Substitutions in a minibinder against a Dokdonia Dabb family protein

Target, a Dabb family protein from Dokdonia: MKLSVALFVLIITLGCSQENTTSTREISKQEMKHTRQLRHMVLFKFNEESTIQEIEKIVTDFSTLPSQIKSIKDYEWGLHKSAEDLNKGFTHAFLLTFDSQDGLDTYLPHTAHQNFVASIQPHIADVMVIDYWTN

Starting binder, 68 residues: DDEDEDARIRRFMESGGLSPEQMRRVRRFERRHPEVVEKTIREVRAEHGDSPEAEARALALIALLALV

Co-folded model of the target and the binder:
């Protein structure tokens, strides 16, 4: 059971009417303002031997993970666009959002993630990962 | 070929292709998910044999799992 679900179950068992009160809604709103989300940003540099079709499959497979791993709350990806050559050969950016560290900790060992990483490993020349809490 | 690929993977792991923070994340992943680490090693051995090159490939996969 996800941490968020366990929290809701605990609240329900301790106070059955709190979910419908204005005070409960205001507390949840304030908690969301203080509850940071975790952004997991992944940048890929691909081997020169990797074909366009292989790279497109990697994008498709990464884009499928949100449907397989429920802790991923949001997902987007994009191509490097800057005219500056400061990207150091990293061409693809992927941004995943989790509600907590536990969400990321569930994602990393997940079987779908294991299969994805195994399939992409031969094509990855380098990777950069930037994790941060939103403000 | 396989030797060149495995040597590249080993150099990535050994040469500090990972920062101290990244190494800490890999060690944390290994401590928290020993069964995933063991499964990864077993699967690499089944596909690529029991050699230093297969071990390097397994370690590179474990690092990617912990970081990506």
């Amino acid at each position: 059971m996800k941490l968020s679900v366990a929290l809701f179950v605990l609240i329900i068992t301790l106070g059955c009417s709190q979910e419908n009160t204005t005070s409960t809604r205001e507390i949840s709103k304030q908690e969301m303002k203080h509850t940071r989300q975790l952004r997991h940003m992944v940048l890929f540099k691909f081997n020169e031997e990797s074909t366009i079709q292989e790279i497109e499959k990697i994008v498709t497979d990464f884009s499928t993970l949100p449907s397989q791993i429920k802790s991923i709350k949001d997902y987007e990806w994009g191509l490097h666009k800057s005219a500056e050559d400061l990207n150091k050969g990293f061409t693809h950016a992927f941004l995943l959002t989790f509600d907590s560290q536990d969400g990321l900790d569930t994602y990393l060992p997940h079987t779908a993630h294991q299969n994805f990483v195994a399939s992409i490993q031969p094509h990855i020349a380098d990777v950069m990962v930037i994790d941060y809490w939103t403000n | 070929d396989d030797e060149d690929e495995d040597a590249r993977i080993r150099r990535f792991m050994e040469s500090g292709g990972l920062s101290p923070e990244q190494m800490r994340r890999v060690r944390r992943f290994e401590r928290r998910h020993p069964e995933v680490v063991e499964k990864t090693i077993r699967e690499v051995r089944a596909e690529h044999g029991d050699s230093p090159e297969a071990e390097a490939r397994a370690l590179a996969l474990i690092a990617l799992l912990a970081l990506v």

The site spans target helices and strands. Binder helix 2 meets the target's Asp105, Leu108, Pro109 and Asp131, helix 3 reaches Gln114, and helix 4 lies along the stretch from His113 to Gln121. The binder's terminal Val68 rests on target Val42 and Phe44.

All structures and binding changes here are computed by a model that scores predicted interfaces, and none is measured. Each step alters the working design, the best binder so far, and is compared with it.

Problem 1. Binder Leu64, in helix 4, packs against target Val117 and Gln121. What does p.Leu64Tyr do?

Solution. Predicted affinity is about the same, so leucine stays. Tyrosine keeps both partners and reaches target Ile124 and Val127, suggesting that there is room for a ring but little reward for it.

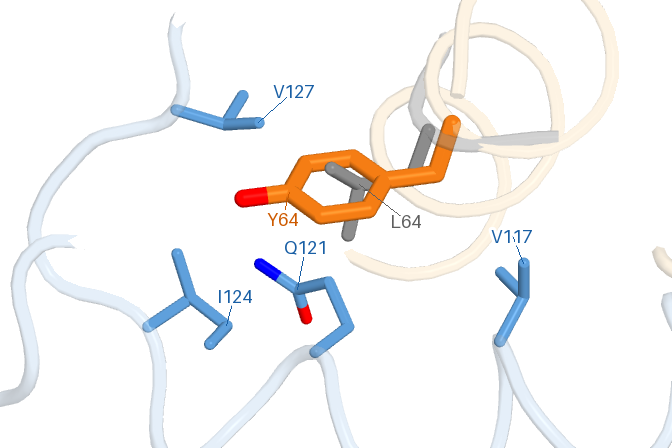
The p.Leu64Tyr site, with the old side chain gray, the new one orange, and target Val117, Gln121, Ile124 and Val127 blue. Only one of the repeated predictions is pictured each time, with dashes for its possible hydrogen bonds; a bond that most other predictions lack is treated as absent in the text.

Problem 2. In binder helix 2, Phe29 rests on target Leu108 and Pro109. How does p.Phe29Tyr fare?

Solution. It scores level with the working design and is not kept. The ring packs as before and gains a hydrogen bond to the backbone of target Leu108, while binder Leu65 loses target His113. Either ring seems to suit this nonpolar patch.

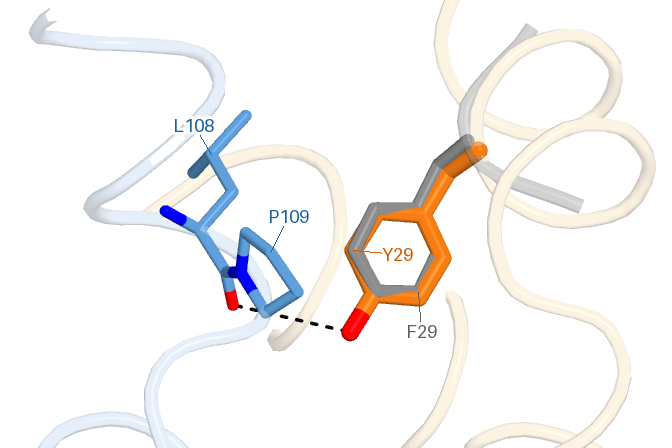
The p.Phe29Tyr site with target Leu108 and Pro109.

Problem 3. Binder Leu64 touches target Val117 and Gln121, and its neighbor Leu65 touches target His113, Gln114 and Val117. What follows from p.Leu64Asn with p.Leu65Met?

Solution. The modelled interface deteriorates, and both leucines stay. Asparagine only grazes the target, and methionine loses target His113. Thinner nonpolar packing is a likely cause, though the two effects cannot be separated.

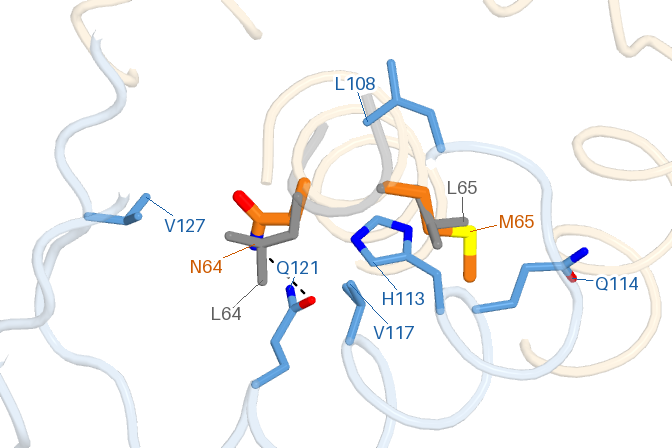
The p.Leu64Asn and p.Leu65Met sites with target His113, Gln114, Val117 and Gln121.

Problem 4. Binder Arg25, in helix 2, packs against target Asp131 and forms a salt bridge with it. What is the effect of p.Arg25Tyr?

Solution. The result is a predicted loss, so arginine remains. Tyrosine finds no lasting contact, the binder shifts, and its Leu65 leaves target His113. The charge pair probably helps hold the binder in position.

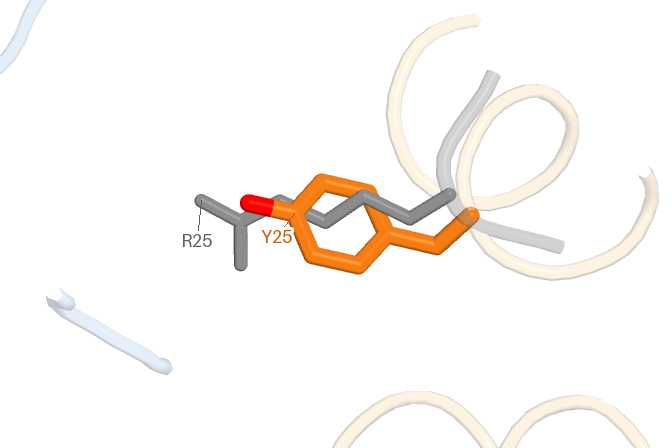
The p.Arg25Tyr site, with the old binder overlaid on the new pose and no target residue near enough to draw.

Problem 5. Binder Glu5, in helix 1, brushes target Pro122, while binder Phe29 covers target Leu108 and Pro109. How do p.Glu5Met and p.Phe29Ile compare?

Solution. The pair scores far below the working design and is dropped. Neither new residue holds a contact, and binder Arg28 loses its salt bridge to target Asp105, although binder Val36 and Val68 gain some packing. Shorter, branched isoleucine may fail to reach where the ring did, but Met5 could share the blame.

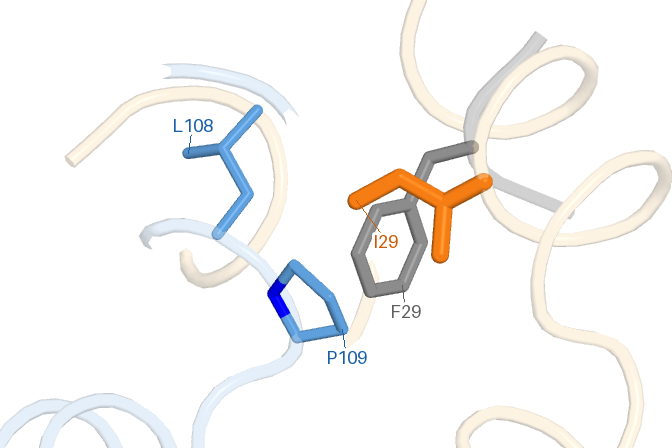
The p.Phe29Ile site with target Leu108 and Pro109.

Problem 6. In binder helix 4, Ala60 has no steady contact, and Leu61 packs on target Val117, Ala118 and Gln121. What happens with p.Ala60Met and p.Leu61Arg?

Solution. Predicted affinity increases, and both substitutions enter the working design. Met60 packs against target Gln121. Arg61 gives up target Val117 but keeps Ala118 and Gln121, adding a hydrogen bond to the latter. Long side chains plausibly suit this glutamine, which offers both a packing surface and a polar tip, though neither substitution is tested alone.

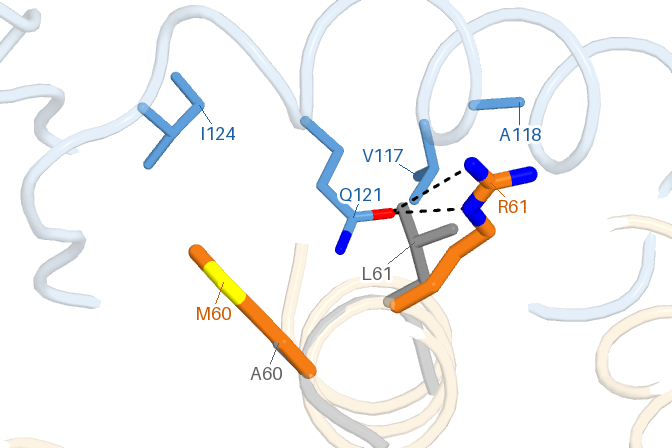
The p.Ala60Met and p.Leu61Arg sites with target Val117, Ala118, Gln121 and Ile124, the old binder overlaid on the new pose.

Problem 7. Binder His48, in helix 3, makes no lasting target contact. What does p.His48Met bring?

Solution. The modelled interface is no better or worse, and histidine stays. Methionine also misses the target. Binder Arg57 now packs on target Gln121, without evident benefit.

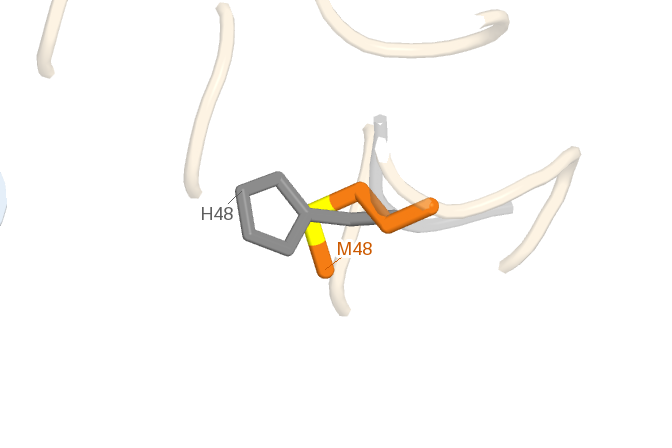
The p.His48Met site, with no target residue close enough to show.

Problem 8. Binder Phe29 lies on target Leu108 and Pro109, while adjacent Glu30 has no steady partner. What comes of p.Phe29Ser with p.Glu30Asp?

Solution. This variant is expected to be a weaker binder and is set aside. Neither new residue engages the target, though binder Met60 gains target Ile124. Small, polar serine leaves the nonpolar patch uncovered, which is the likelier cause.

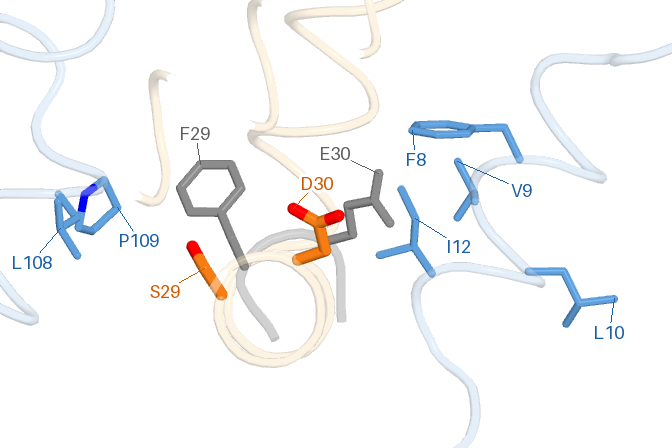
The p.Phe29Ser and p.Glu30Asp sites with target Phe8, Val9, Leu10, Ile12, Leu108 and Pro109.

Problem 9. Binder Leu59 belongs to helix 4 but has no stable target contact. How does p.Leu59Phe score?

Solution. About the same, so it is not adopted. The ring finds no partner on the target, which probably leaves its extra bulk unused.

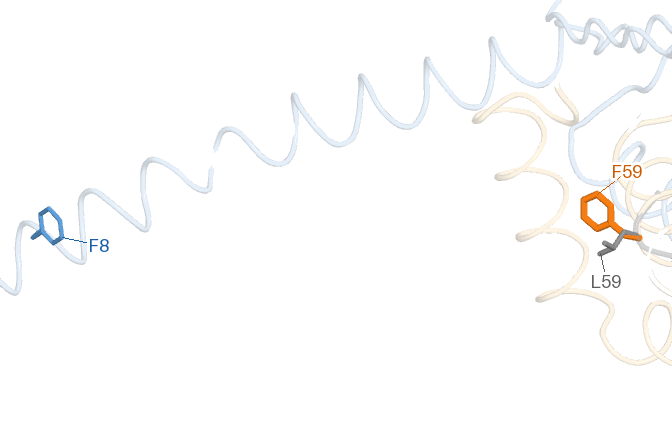
The p.Leu59Phe site with target Phe8.

Problem 10. What does p.Leu59Met do at the same noncontacting binder position?

Solution. There is no clear predicted gain or loss, and leucine remains. Flexible methionine makes no steady contact either, so the choice among these nonpolar residues appears to matter little.

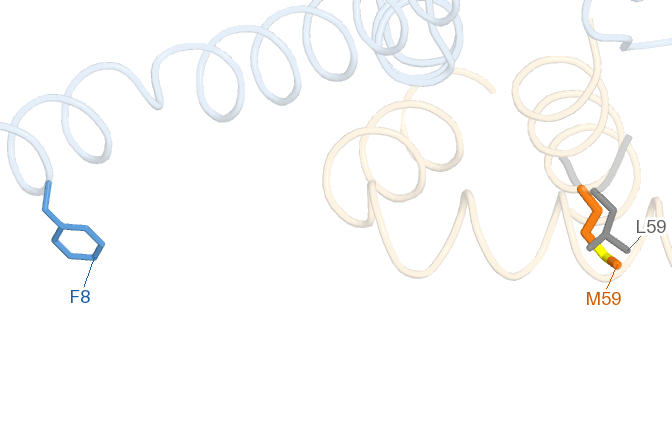
The p.Leu59Met site with target Phe8.

Problem 11. In binder helix 3, Val36 packs on target Gln114, and Ile41 has no steady contact. What results from p.Val36Thr and p.Ile41Leu?

Solution. Predicted affinity holds steady, and neither is kept. Thr36 retains target Gln114 and adds Pro109, while Leu41 stays out of contact. Threonine's resemblance to valine in shape may explain the tolerance.

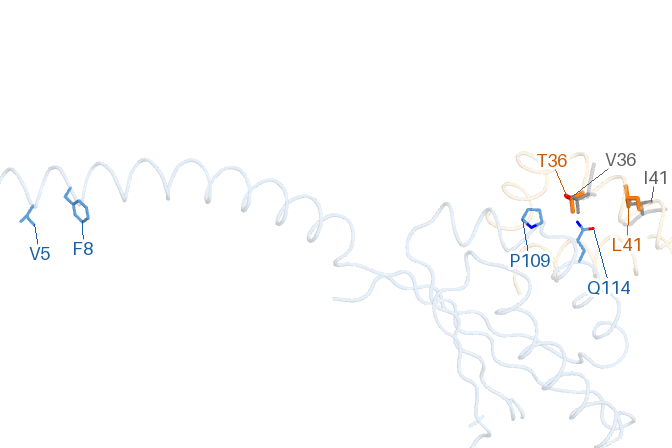
The p.Val36Thr and p.Ile41Leu sites with target Val5, Phe8, Pro109 and Gln114.

Problem 12. Binder Met23 and Arg27, in helix 2, both lack regular target contacts. How do p.Met23Leu and p.Arg27Ala fare?

Solution. They score alongside the working design, which stands. Neither replacement engages the target. Elsewhere, binder Arg8 forms a salt bridge with target Glu49 and binder Phe12 packs on target Val127, to no apparent advantage.

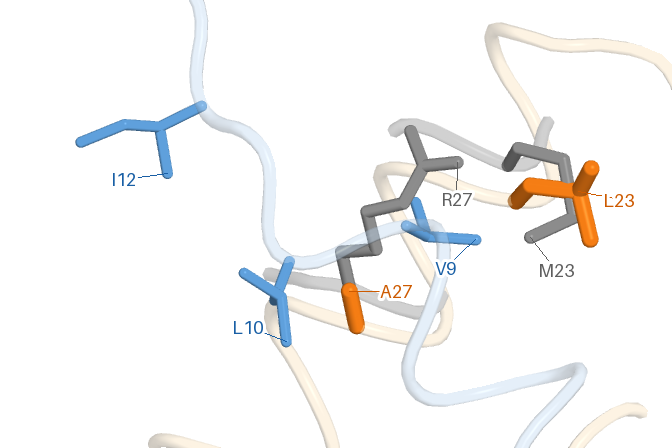
The p.Met23Leu and p.Arg27Ala sites with target Val9, Leu10 and Ile12.

Problem 13. Binder Arg32, in helix 2, only grazes target Asp105 in the working design, and binder Arg45, in helix 3, has no steady contact. What do p.Arg32Asp and p.Arg45Tyr do?

Solution. The modelled interface rates about the same, and both arginines stay. Neither new residue holds a contact. Tolerance of a reversed charge suggests that Arg32 contributes little.

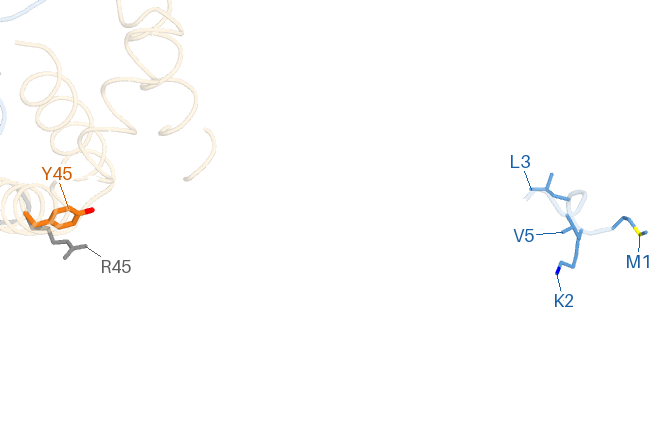
The p.Arg45Tyr site with target Met1, Lys2, Leu3 and Val5.

Problem 14. Binder Arg32 still lightly touches target Asp105. What is the effect of p.Arg32Phe alone?

Solution. Predicted affinity is essentially unchanged, so it is not retained. The ring makes no lasting contact, and the bridge from binder Arg8 to target Glu49 reappears. Position 32 again looks permissive.

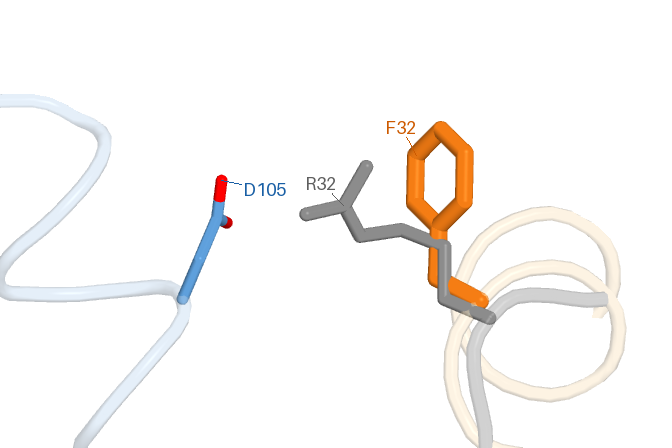
The p.Arg32Phe site with target Asp105.

Problem 15. Binder Arg27 has no steady partner on the target. What follows from p.Arg27Gln?

Solution. The variant roughly ties with the working design and is left behind. Glutamine has no partner either, so the positive charge here seems dispensable.

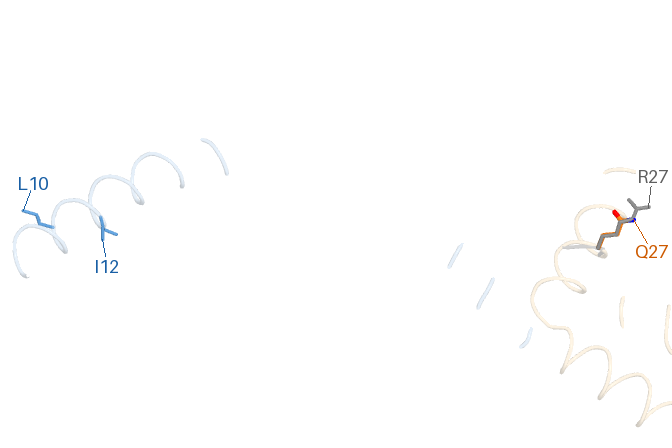
The p.Arg27Gln site with target Leu10 and Ile12.

Problem 16. Binder Leu18 sits in a loop without stable target contact. How does p.Leu18Phe compare?

Solution. It gives a predicted gain and joins the working design. Phenylalanine makes no steady target contact. Binder Arg8 pairs with target Glu49, but that bridge also appears in steps 12 and 14 without benefit, so the contacts do not explain the result.

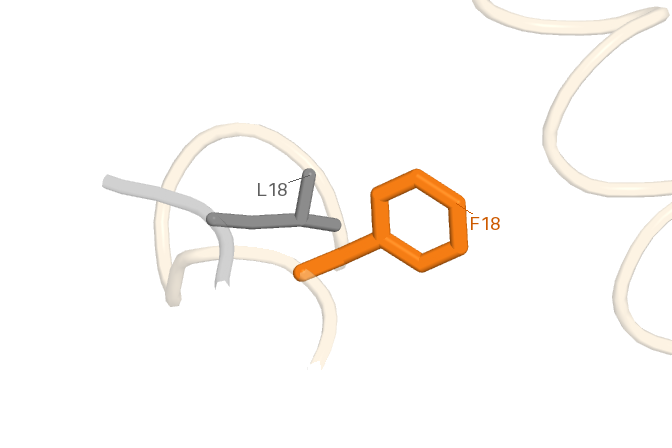
The p.Leu18Phe site, with no target residue within drawing range.

Problem 17. Binder Arg25 forms a salt bridge with target Asp131. Binder Val68 packs on target Val42 and Phe44, and its backbone hydrogen bonds to target His40 and Tyr107. What happens with p.Arg25Lys and p.Val68Ile?

Solution. Predicted affinity stays about level, and neither is carried forward. Lysine preserves the bridge that tyrosine lost, suggesting that charge is what position 25 needs. Ile68 keeps valine's contacts, adding packing on target Val117 and Val127 and a backbone hydrogen bond to His113. Binder Leu64 also gains target Val127, while binder Asp4 nears the like-charged target Glu49.

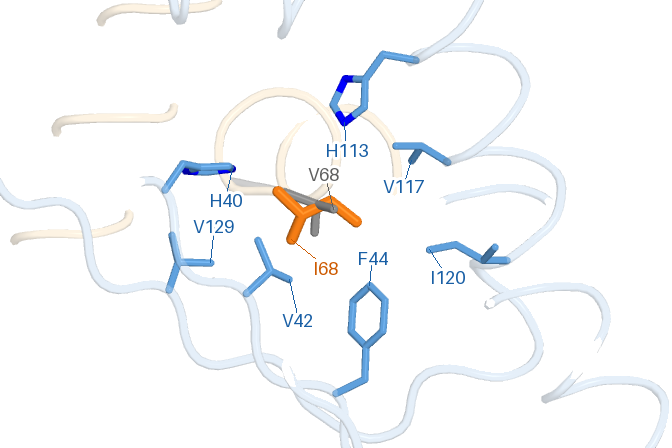
The p.Val68Ile site with target His40, Val42, Phe44, His113 and Val117.

Problem 18. Binder Glu5 now packs on target Pro122, and binder Phe29 on target Leu108 and Pro109. What comes of p.Glu5Gln with p.Phe29Met?

Solution. Predicted affinity decreases, and the pair is rejected. Gln5 keeps its contact, but Met29 holds only target Leu108, and binder Met60 loses target Gln121. A flexible chain probably covers the proline less well than a flat ring, though this step does not isolate that effect.

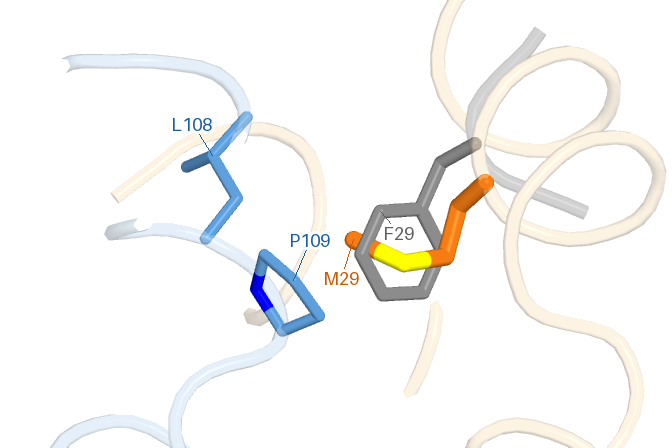
The p.Phe29Met site with target Leu108 and Pro109.

Problem 19. Binder Val68 contacts target His40, Val42, Phe44 and Tyr107. What does p.Val68Ile do by itself?

Solution. It scores about even with the working design, so valine stays. Isoleucine again adds target His113, Val117 and Val127 to the existing contacts. The pocket seems to accept the extra carbon without rewarding it.

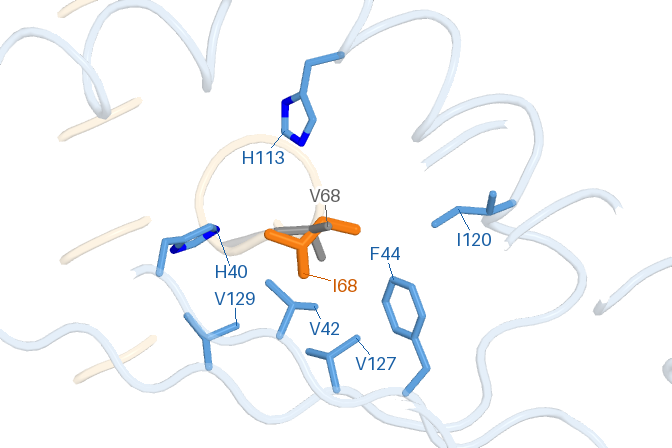
The p.Val68Ile site with target His40, Val42, Phe44, His113 and Val127.

The best design overall comes from step 16. It carries p.Leu18Phe, p.Ala60Met and p.Leu61Arg, has a confidently predicted interface, and is expected to be a stronger binder than the starting design.

Final binder: DDEDEDARIRRFMESGGFSPEQMRRVRRFERRHPEVVEKTIREVRAEHGDSPEAEARALMRIALLALV

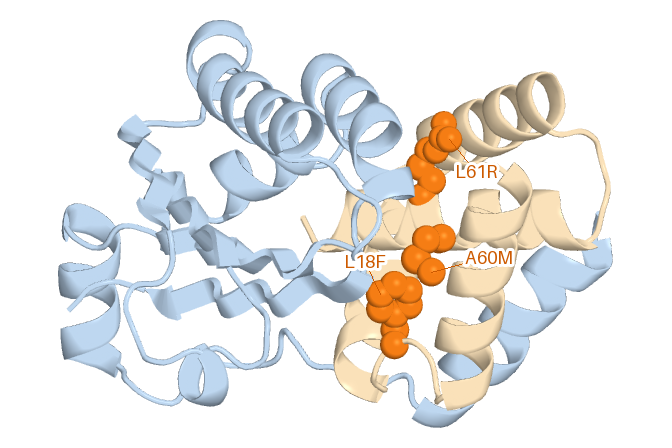
The final complex, with the target pale blue, the binder pale orange, and side chains that differ from the start as orange spheres.

Against this target, the predictions favor an aromatic ring at binder position 29, over target Leu108 and Pro109, and a positive charge at binder position 25, opposite target Asp131. In binder helix 4 they favor Met60 and Arg61 together around target Gln121, with leucines at 64 and 65 against target Val117, although tyrosine also serves at 64. Valine or isoleucine at binder position 68 fits against target Val42 and Phe44. Binder Phe18 is favored for reasons the contacts leave open.

The predictions argue against removing the charge at binder position 25, pairing Asn64 with Met65, and losing the ring at 29, although every variant without that ring carries a second substitution. Extra contacts alone often bring no predicted gain, and the substitutions tried at binder positions 23, 27, 32, 41, 45, 48 and 59 make little difference.